The target was a toxin from Rhodobacterales, or possibly one domain of it. Its binding site combined a strand near the N-terminus with two helices, whose surfaces mixed aromatic and charged side chains.

Target sequence: MPEIKFTNAARRDLKSIFTYSTRKWGQQQAKRYADQLFVHVEKIASDAVFSKNIPSTPRDLRQSSVGRHLIIFEQTDGQILIVRVLHEAMDITRHIGQSD

Starting binder, a minibinder of 90 residues: EEVGKIYNADTFFYIIADFLDNPVERAEFIRDFIKRLLKLKKETSSPEEYERIKRRLRRNRRILEKAYEATKGKNPEAAKILKEAIELLD

Folding the sequences together gives this model.
Amino acid sequence: MPEIKFTNAARRDLKSIFTYSTRKWGQQQAKRYADQLFVHVEKIASDAVFSKNIPSTPRDLRQSSVGRHLIIFEQTDGQILIVRVLHEAMDITRHIGQSD
Amino acid sequence: EEVGKIYNADTFFYIIADFLDNPVERAEFIRDFIKRLLKLKKETSSPEEYERIKRRLRRNRRILEKAYEATKGKNPEAAKILKEAIELLD
Repeated sequence: MPEIKFTNAARRDLKSIFTYSTRKWGQQQAKRYADQLFVHVEKIASDAVFSKNIPSTPRDLRQSSVGRHLIIFEQTDGQILIVRVLHEAMDITRHIGQSD
Repeated sequence: EEVGKIYNADTFFYIIADFLDNPVERAEFIRDFIKRLLKLKKETSSPEEYERIKRRLRRNRRILEKAYEATKGKNPEAAKILKEAIELLD
């Protein structure tokens, strides 16, 4: 089972998701959703959930859906790097390769 | 762009815990996470995964001890819960 790592951008995405979820649904529901996201990341690492390549990205990124979000990640030898956590309605290309 | 640092998976969990304003609820959230890791350790049949979970538990113990020390002079109820979580690791 590969080691799971996060970029600072993914960390910021998670903070935004929790802040929004807390305002919309309260802290208890936000905690449950954050746990759902974390469990799904663990399942990505154990290859227990569906994922697919993201075409035309500079880093061979993959995506996997959970709740209302897409977990954007890169898999290398022995490691899963979570690059972003984007809302399902977002244009992935605009938020990955061009935010720089 | 290389603006961001790279963080371990458990860092994600503690980032979420930091957003909980109530210290008791934060301590409970952390304790529940520790219980989940212990359950994973108990249920895994892979020796390799077992050793990875043991390493995670050691890292979390260090984090818990720091959180307990920072909390014990400020919120005894939250500190008690953090101490319970540390004791689960014994």

All structures and outcomes described here were computed, and experiments might show different effects on binding.

At the start, binder K5, Y7 and A9 formed backbone hydrogen bonds with target N8, F6 and I4, respectively. The binder's first helix lay across target F6, R11, L14, K15, F18 and F38. Its second helix met target K31, D35 and F38, and its third reached target M1 and E42. Each step mutated the template, meaning the best design so far, and was judged against it.

The first step, F29D, was predicted to be deleterious. F29, in the binder's second helix, had rested against target K31. Aspartate might in principle pair with that lysine, but the variant could not be placed reliably on the target. Losing the ring's broad nonpolar surface may have outweighed any attraction between the charges.

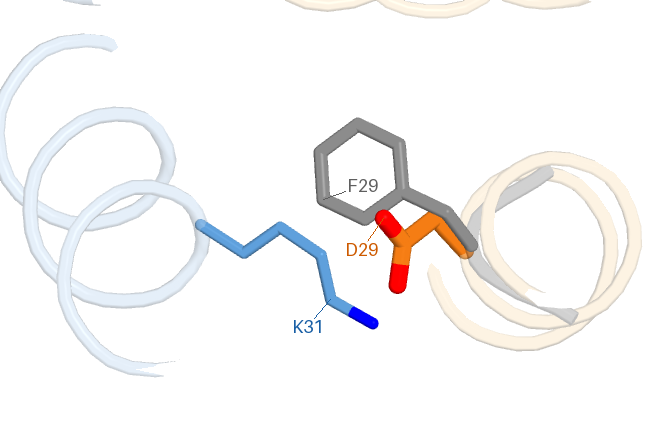
F29D near target K31, with the variant laid onto the earlier design's pose, the old side chain in gray, the new one in orange and the target in blue. The close-ups each come from a single predicted structure, whose polar contacts are dashed; the discussion ignores those that don't recur across predictions.

Y7Q and F12W, made together, ranked worse. Y7, on the binder's strand, had touched target F6, N8 and R11, while F12, in the first helix, had met target F6, L14 and F38. Glutamine removed one ring and tryptophan enlarged the other. The resulting pose was uncertain, and neither mutation could be blamed individually.

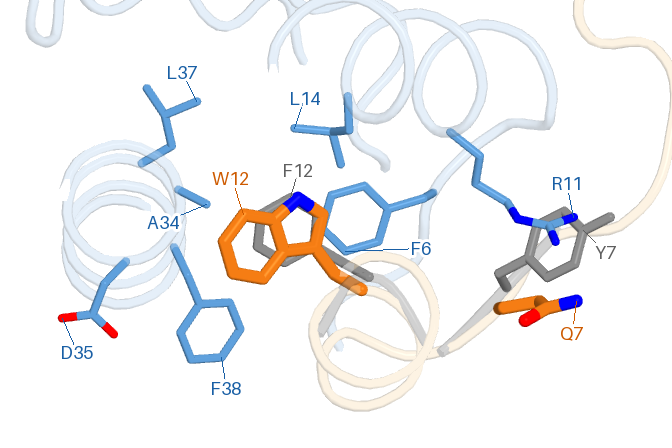
F12W and Y7Q with target F6, R11, L14, A34, D35, L37 and F38.

I6V was predicted to be neutral, and the template stayed as it was. The strand residue I6 had contacted target K5, T7 and L81. Valine is one carbon smaller and keeps the branched shape that suits strands, which may explain the tolerance, although the variant's position on the target was doubtful.

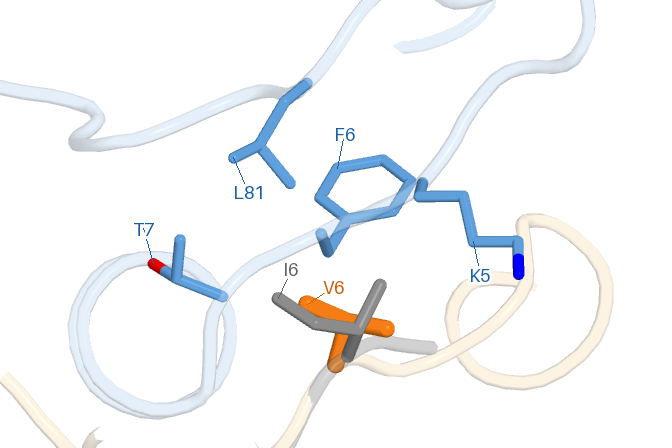
I6V with target K5, F6, T7 and L81.

The combination of N8W and F29E was computed to be unfavorable. Binder N8 had only grazed target I4, K5 and F6, so tryptophan added considerable bulk at the edge of the paired strands. Glutamate again replaced the ring beside target K31 with an acid. No dependable pose emerged, and either change could have been responsible.

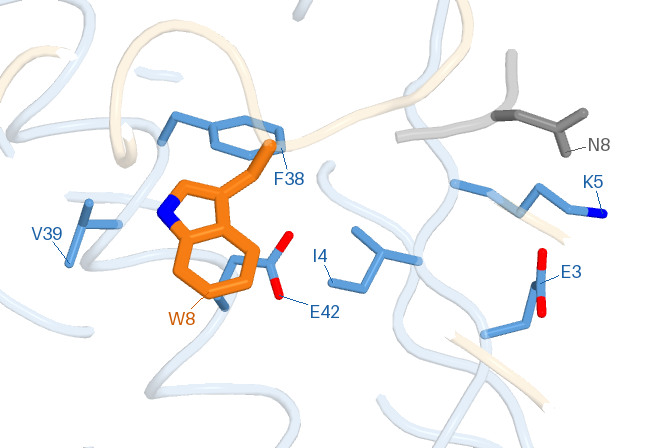
N8W with target E3, I4, K5, F38, V39 and E42, the variant laid onto the earlier design's pose.

Next came I15Y with R56K, which ranked worse. I15, in the first helix, had leaned on target R11, and R56, in the third, had formed a salt bridge with target E42. Tyrosine was bulkier, while lysine kept the charge but had less reach. With the complex poorly defined, the cause remained open.

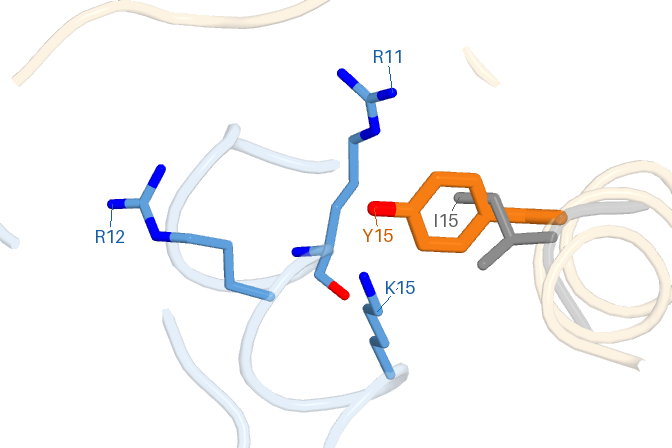
I15Y with target R11, R12 and K15.

I15E was predicted to be beneficial and became the template. Where isoleucine had offered target R11 only a nonpolar surface, glutamate formed salt bridges with both R11 and K15. Those residues lie a helical turn apart, so a single carboxylate could serve both. This charge match probably outweighed some costs elsewhere: binder D10 approached the like-charged target E42, and binder I16 and F33 lost contact with target A34 and F38, respectively.

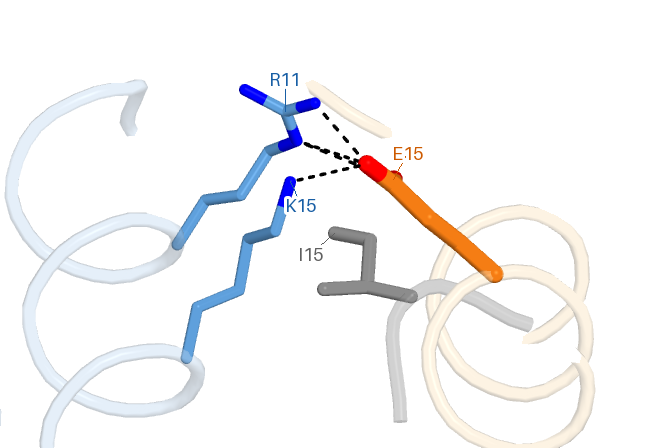
I15E with target R11 and K15.

F13Y was computed to be unfavorable. In the template, this first-helix residue lay against target F38. Tyrosine kept that contact and added a hydrogen bond to target D35, but binder E15 lost its salt bridge to target K15. A new hydrogen bond need not be a net gain, since polar groups must give up water to form it and may shift their neighbors.

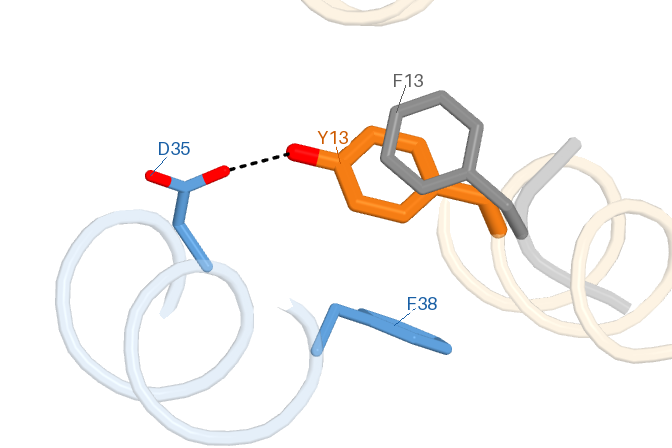
F13Y with target D35 and F38.

Combining E15N with E49V gave a design that ranked worse. The shorter, uncharged asparagine lost the salt bridges to target R11 and K15 and only brushed R11. In the third helix, valine touched target M1 as glutamate had, and binder E48 gained a hydrogen bond to that residue's backbone. The lost charge pairing was the likelier cause, though the two mutations were not separated.

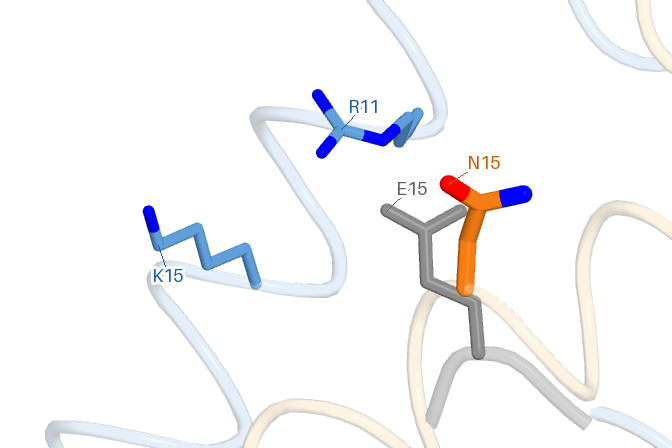
E15N with target R11 and K15.

E48A was predicted to be tolerated, with no clear gain, and was not carried forward. Neither glutamate nor alanine at this third-helix position made lasting contact with the target, which fitted the neutral result.

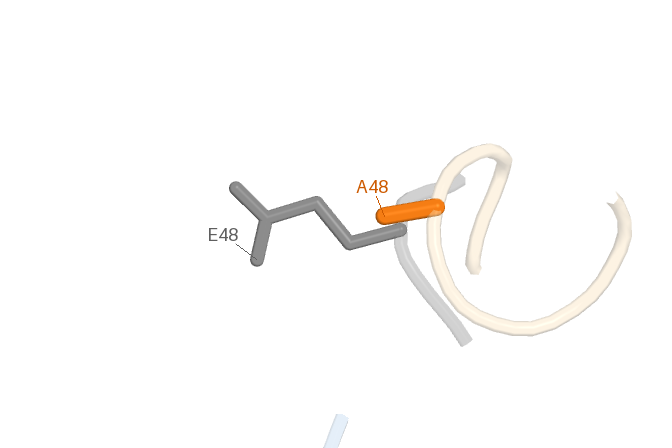
E48A, with no target residue close enough to be drawn.

E15L together with E28A was predicted to be damaging. Each mutation removed an acid from a salt bridge: binder E15 had paired with target R11 and K15, and E28, in the second helix, with target K31. Nonpolar replacements could offer those basic residues no countercharge. The variant's pose was unreliable, and the share due to each mutation was unknown.

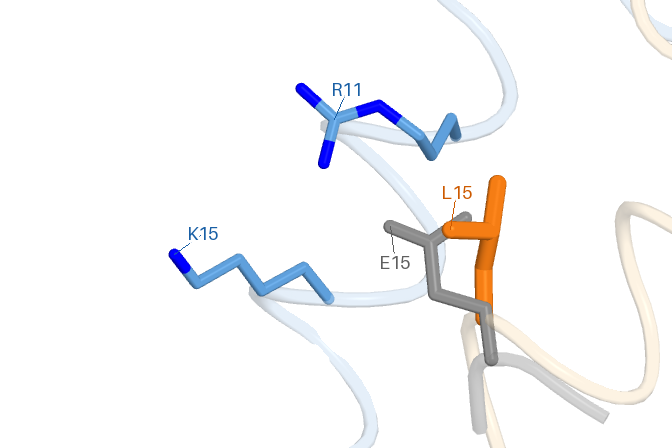
E15L with target R11 and K15.

E15V ranked far worse. Valine could not reproduce the salt bridges to target R11 and K15, and the binder no longer had a well-defined position. As a single mutation, this was strong support for the value of the acid, although valine's poor fit in helices may have added to the penalty.

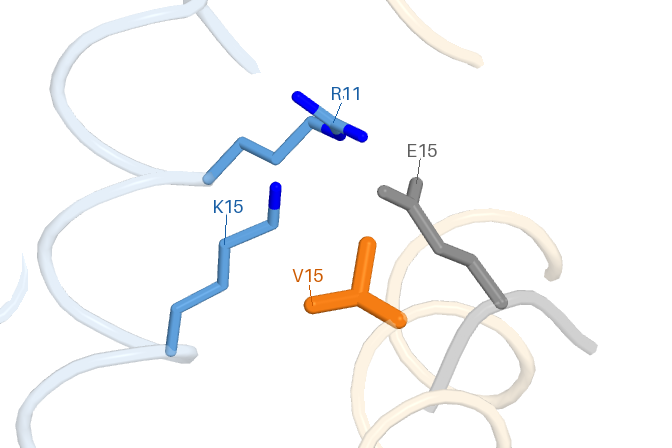
E15V with target R11 and K15.

For A9G the prediction was neutral, and alanine was retained. Glycine, at the start of the first helix, gave up the methyl group's contacts with target I4 and F6 but kept the backbone hydrogen bond to I4. The position appeared to contribute mainly through its backbone.

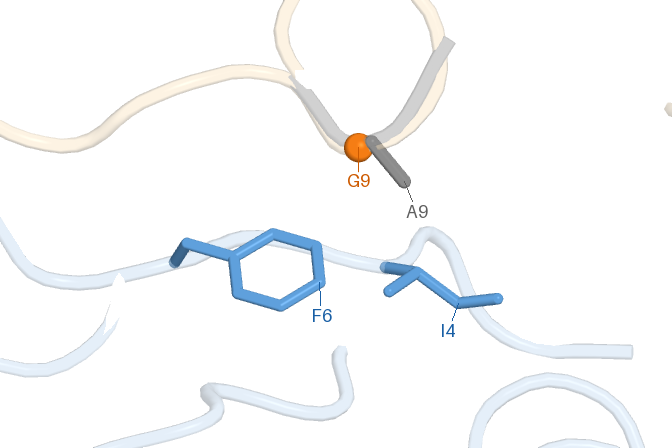
A9G with target I4 and F6.

The pair E15W and L40K was computed to be unfavorable. Tryptophan lay against target F6 and R11, but the salt bridges to R11 and K15 were gone. In the second helix, lysine turned leucine's simple contact with target E42 into a salt bridge and also touched target M1. These additions apparently failed to make up for the lost acid, though lysine may have carried a cost of its own.

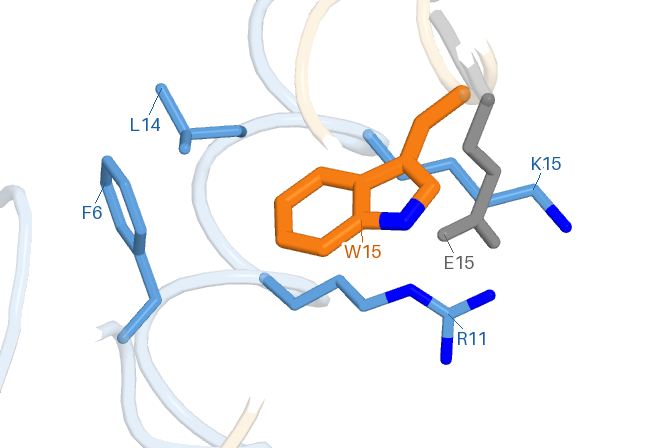
E15W with target F6, R11, L14 and K15.

F12V was predicted to be strongly advantageous and became the new template. Phenylalanine had contacted target F6, R11, L14, K15 and F38, whereas valine kept only F6, R11 and F38. Its neighbors, however, gained contacts: binder E15 lay more closely against target K15, binder I16 reached target L14, and binder F19 reached target T19. The ring may have been too large to let the helix settle, an interpretation consistent with the earlier result for the pair containing F12W.

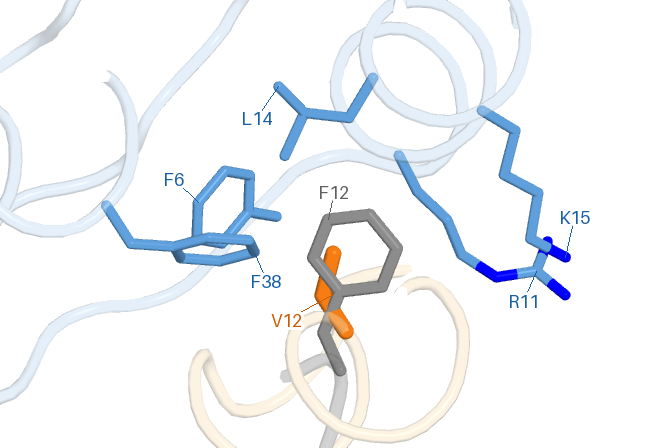
F12V with target F6, R11, L14, K15 and F38.

Y7K ranked worse. Lysine preserved the strand's backbone hydrogen bond to target F6 and still touched target R11, but it lost tyrosine's hydrogen bond and other contact with target N8. Binder E15 also sat less snugly against target R11. An aromatic ring can lie favorably along an arginine, whereas lysine brings a like charge, and this probably contributed to the loss.

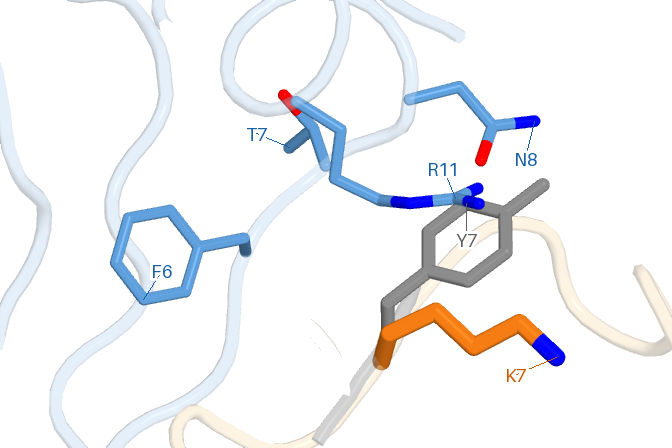
Y7K with target F6, T7, N8 and R11.

F29I was predicted to be deleterious. By this stage the binder's phenylalanine spanned target K31, A34 and D35, and isoleucine reached only K31. Taken with F29D, this suggested that the position needed the ring's size and flat shape, and that being hydrophobic was not enough.

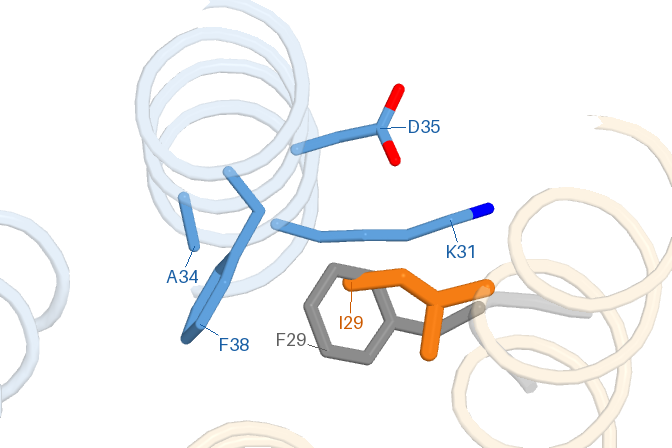
F29I with target K31, A34, D35 and F38.

The mutation F13R was computed to be strongly unfavorable. Arginine touched target F38 just as phenylalanine had, so the contacts alone did not explain the drop. As with tyrosine, a polar group may have been costly in a nonpolar setting, and a full charge more so than a hydroxyl.

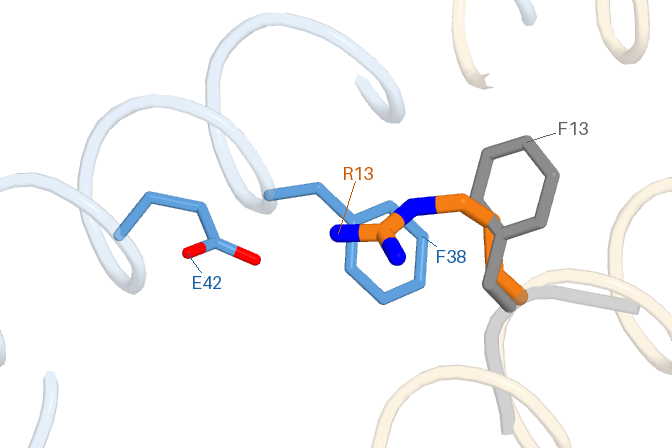
F13R with target F38 and E42.

Introduced together, F19M and L40I were predicted to be beneficial, and both entered the template. At the end of the first helix, methionine kept the contacts with target K15 and F18 and the backbone hydrogen bond to target Q27, but lost target T19. Isoleucine at binder position 40 touched target M1, as leucine had in this template, and binder D21 gained contact with target Q27. A flexible methionine may have fitted better than a rigid ring, but neither mutation could be credited alone.

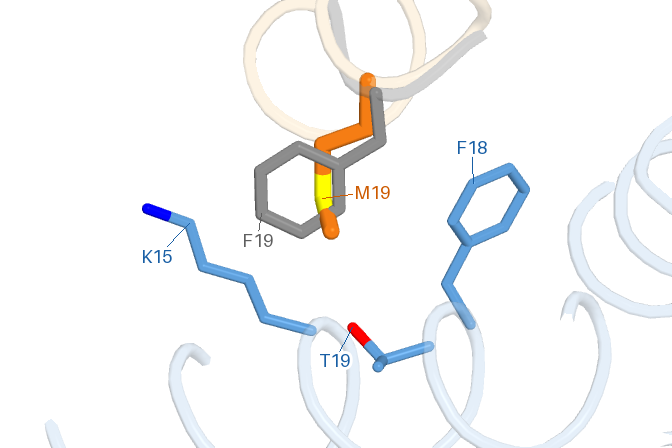
F19M with target K15, F18 and T19.

L20W ranked worse. In the loop after the first helix, leucine had fitted among target F18, Q27 and K31. Tryptophan kept Q27 and K31 and reached target A30 and A34, but left F18. Binder V12 also lost target F38, and binder M19 lost its backbone hydrogen bond to target Q27. Despite some new contacts nearby, the large ring seemed to have displaced the helix.

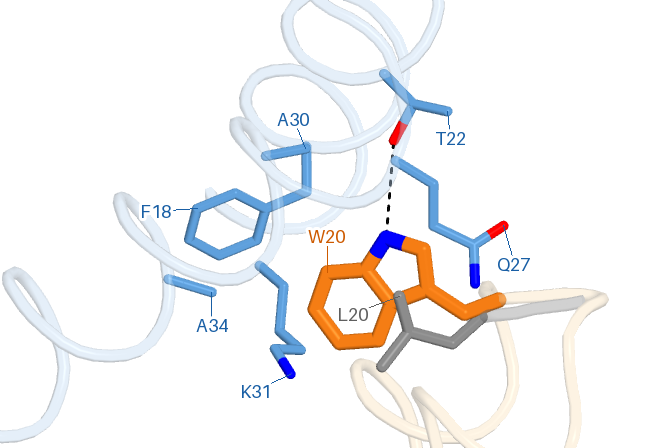
L20W with target F18, T22, Q27, A30, K31 and A34.

The best design overall carried F12V, I15E, F19M and L40I. It ranked far better than the starting binder, and its interface was predicted with confidence.

Final sequence: EEVGKIYNADTVFYEIADMLDNPVERAEFIRDFIKRLLKIKKETSSPEEYERIKRRLRRNRRILEKAYEATKGKNPEAAKILKEAIELLD

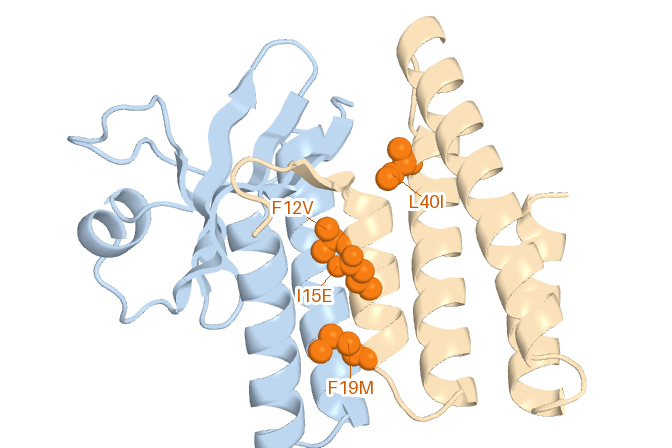
The whole final complex, with the target in pale blue, the binder in pale orange and the side chains that differ from the start as orange spheres.

For this target, the predictions favored a binder anchored by backbone hydrogen bonds to target I4, F6 and N8, with tyrosine at binder position 7 beside target N8 and R11. Along the first helix, the clearest preferences were a small hydrophobic residue, valine, at position 12, facing target F6 and F38, and glutamate at position 15, pairing with target R11 and K15. Phenylalanine was preferred at binder position 13, against target F38, and at 29, along target K31, A34 and D35. Leucine suited position 20 beside target F18, while methionine at 19 and isoleucine at 40 were supported only as a pair. Salt bridges from binder E25 and E28 to target K31, binder R36 to target D35 and binder R56 to target E42 completed the modelled interface, though none was tested alone.

Binder positions 6, 9 and 48 tolerated smaller residues without gain. The predictions argued against large rings at binder positions 12 and 20, an uncharged residue at 15, added polarity at 13, lysine at 7, and a smaller or acidic side chain at 29.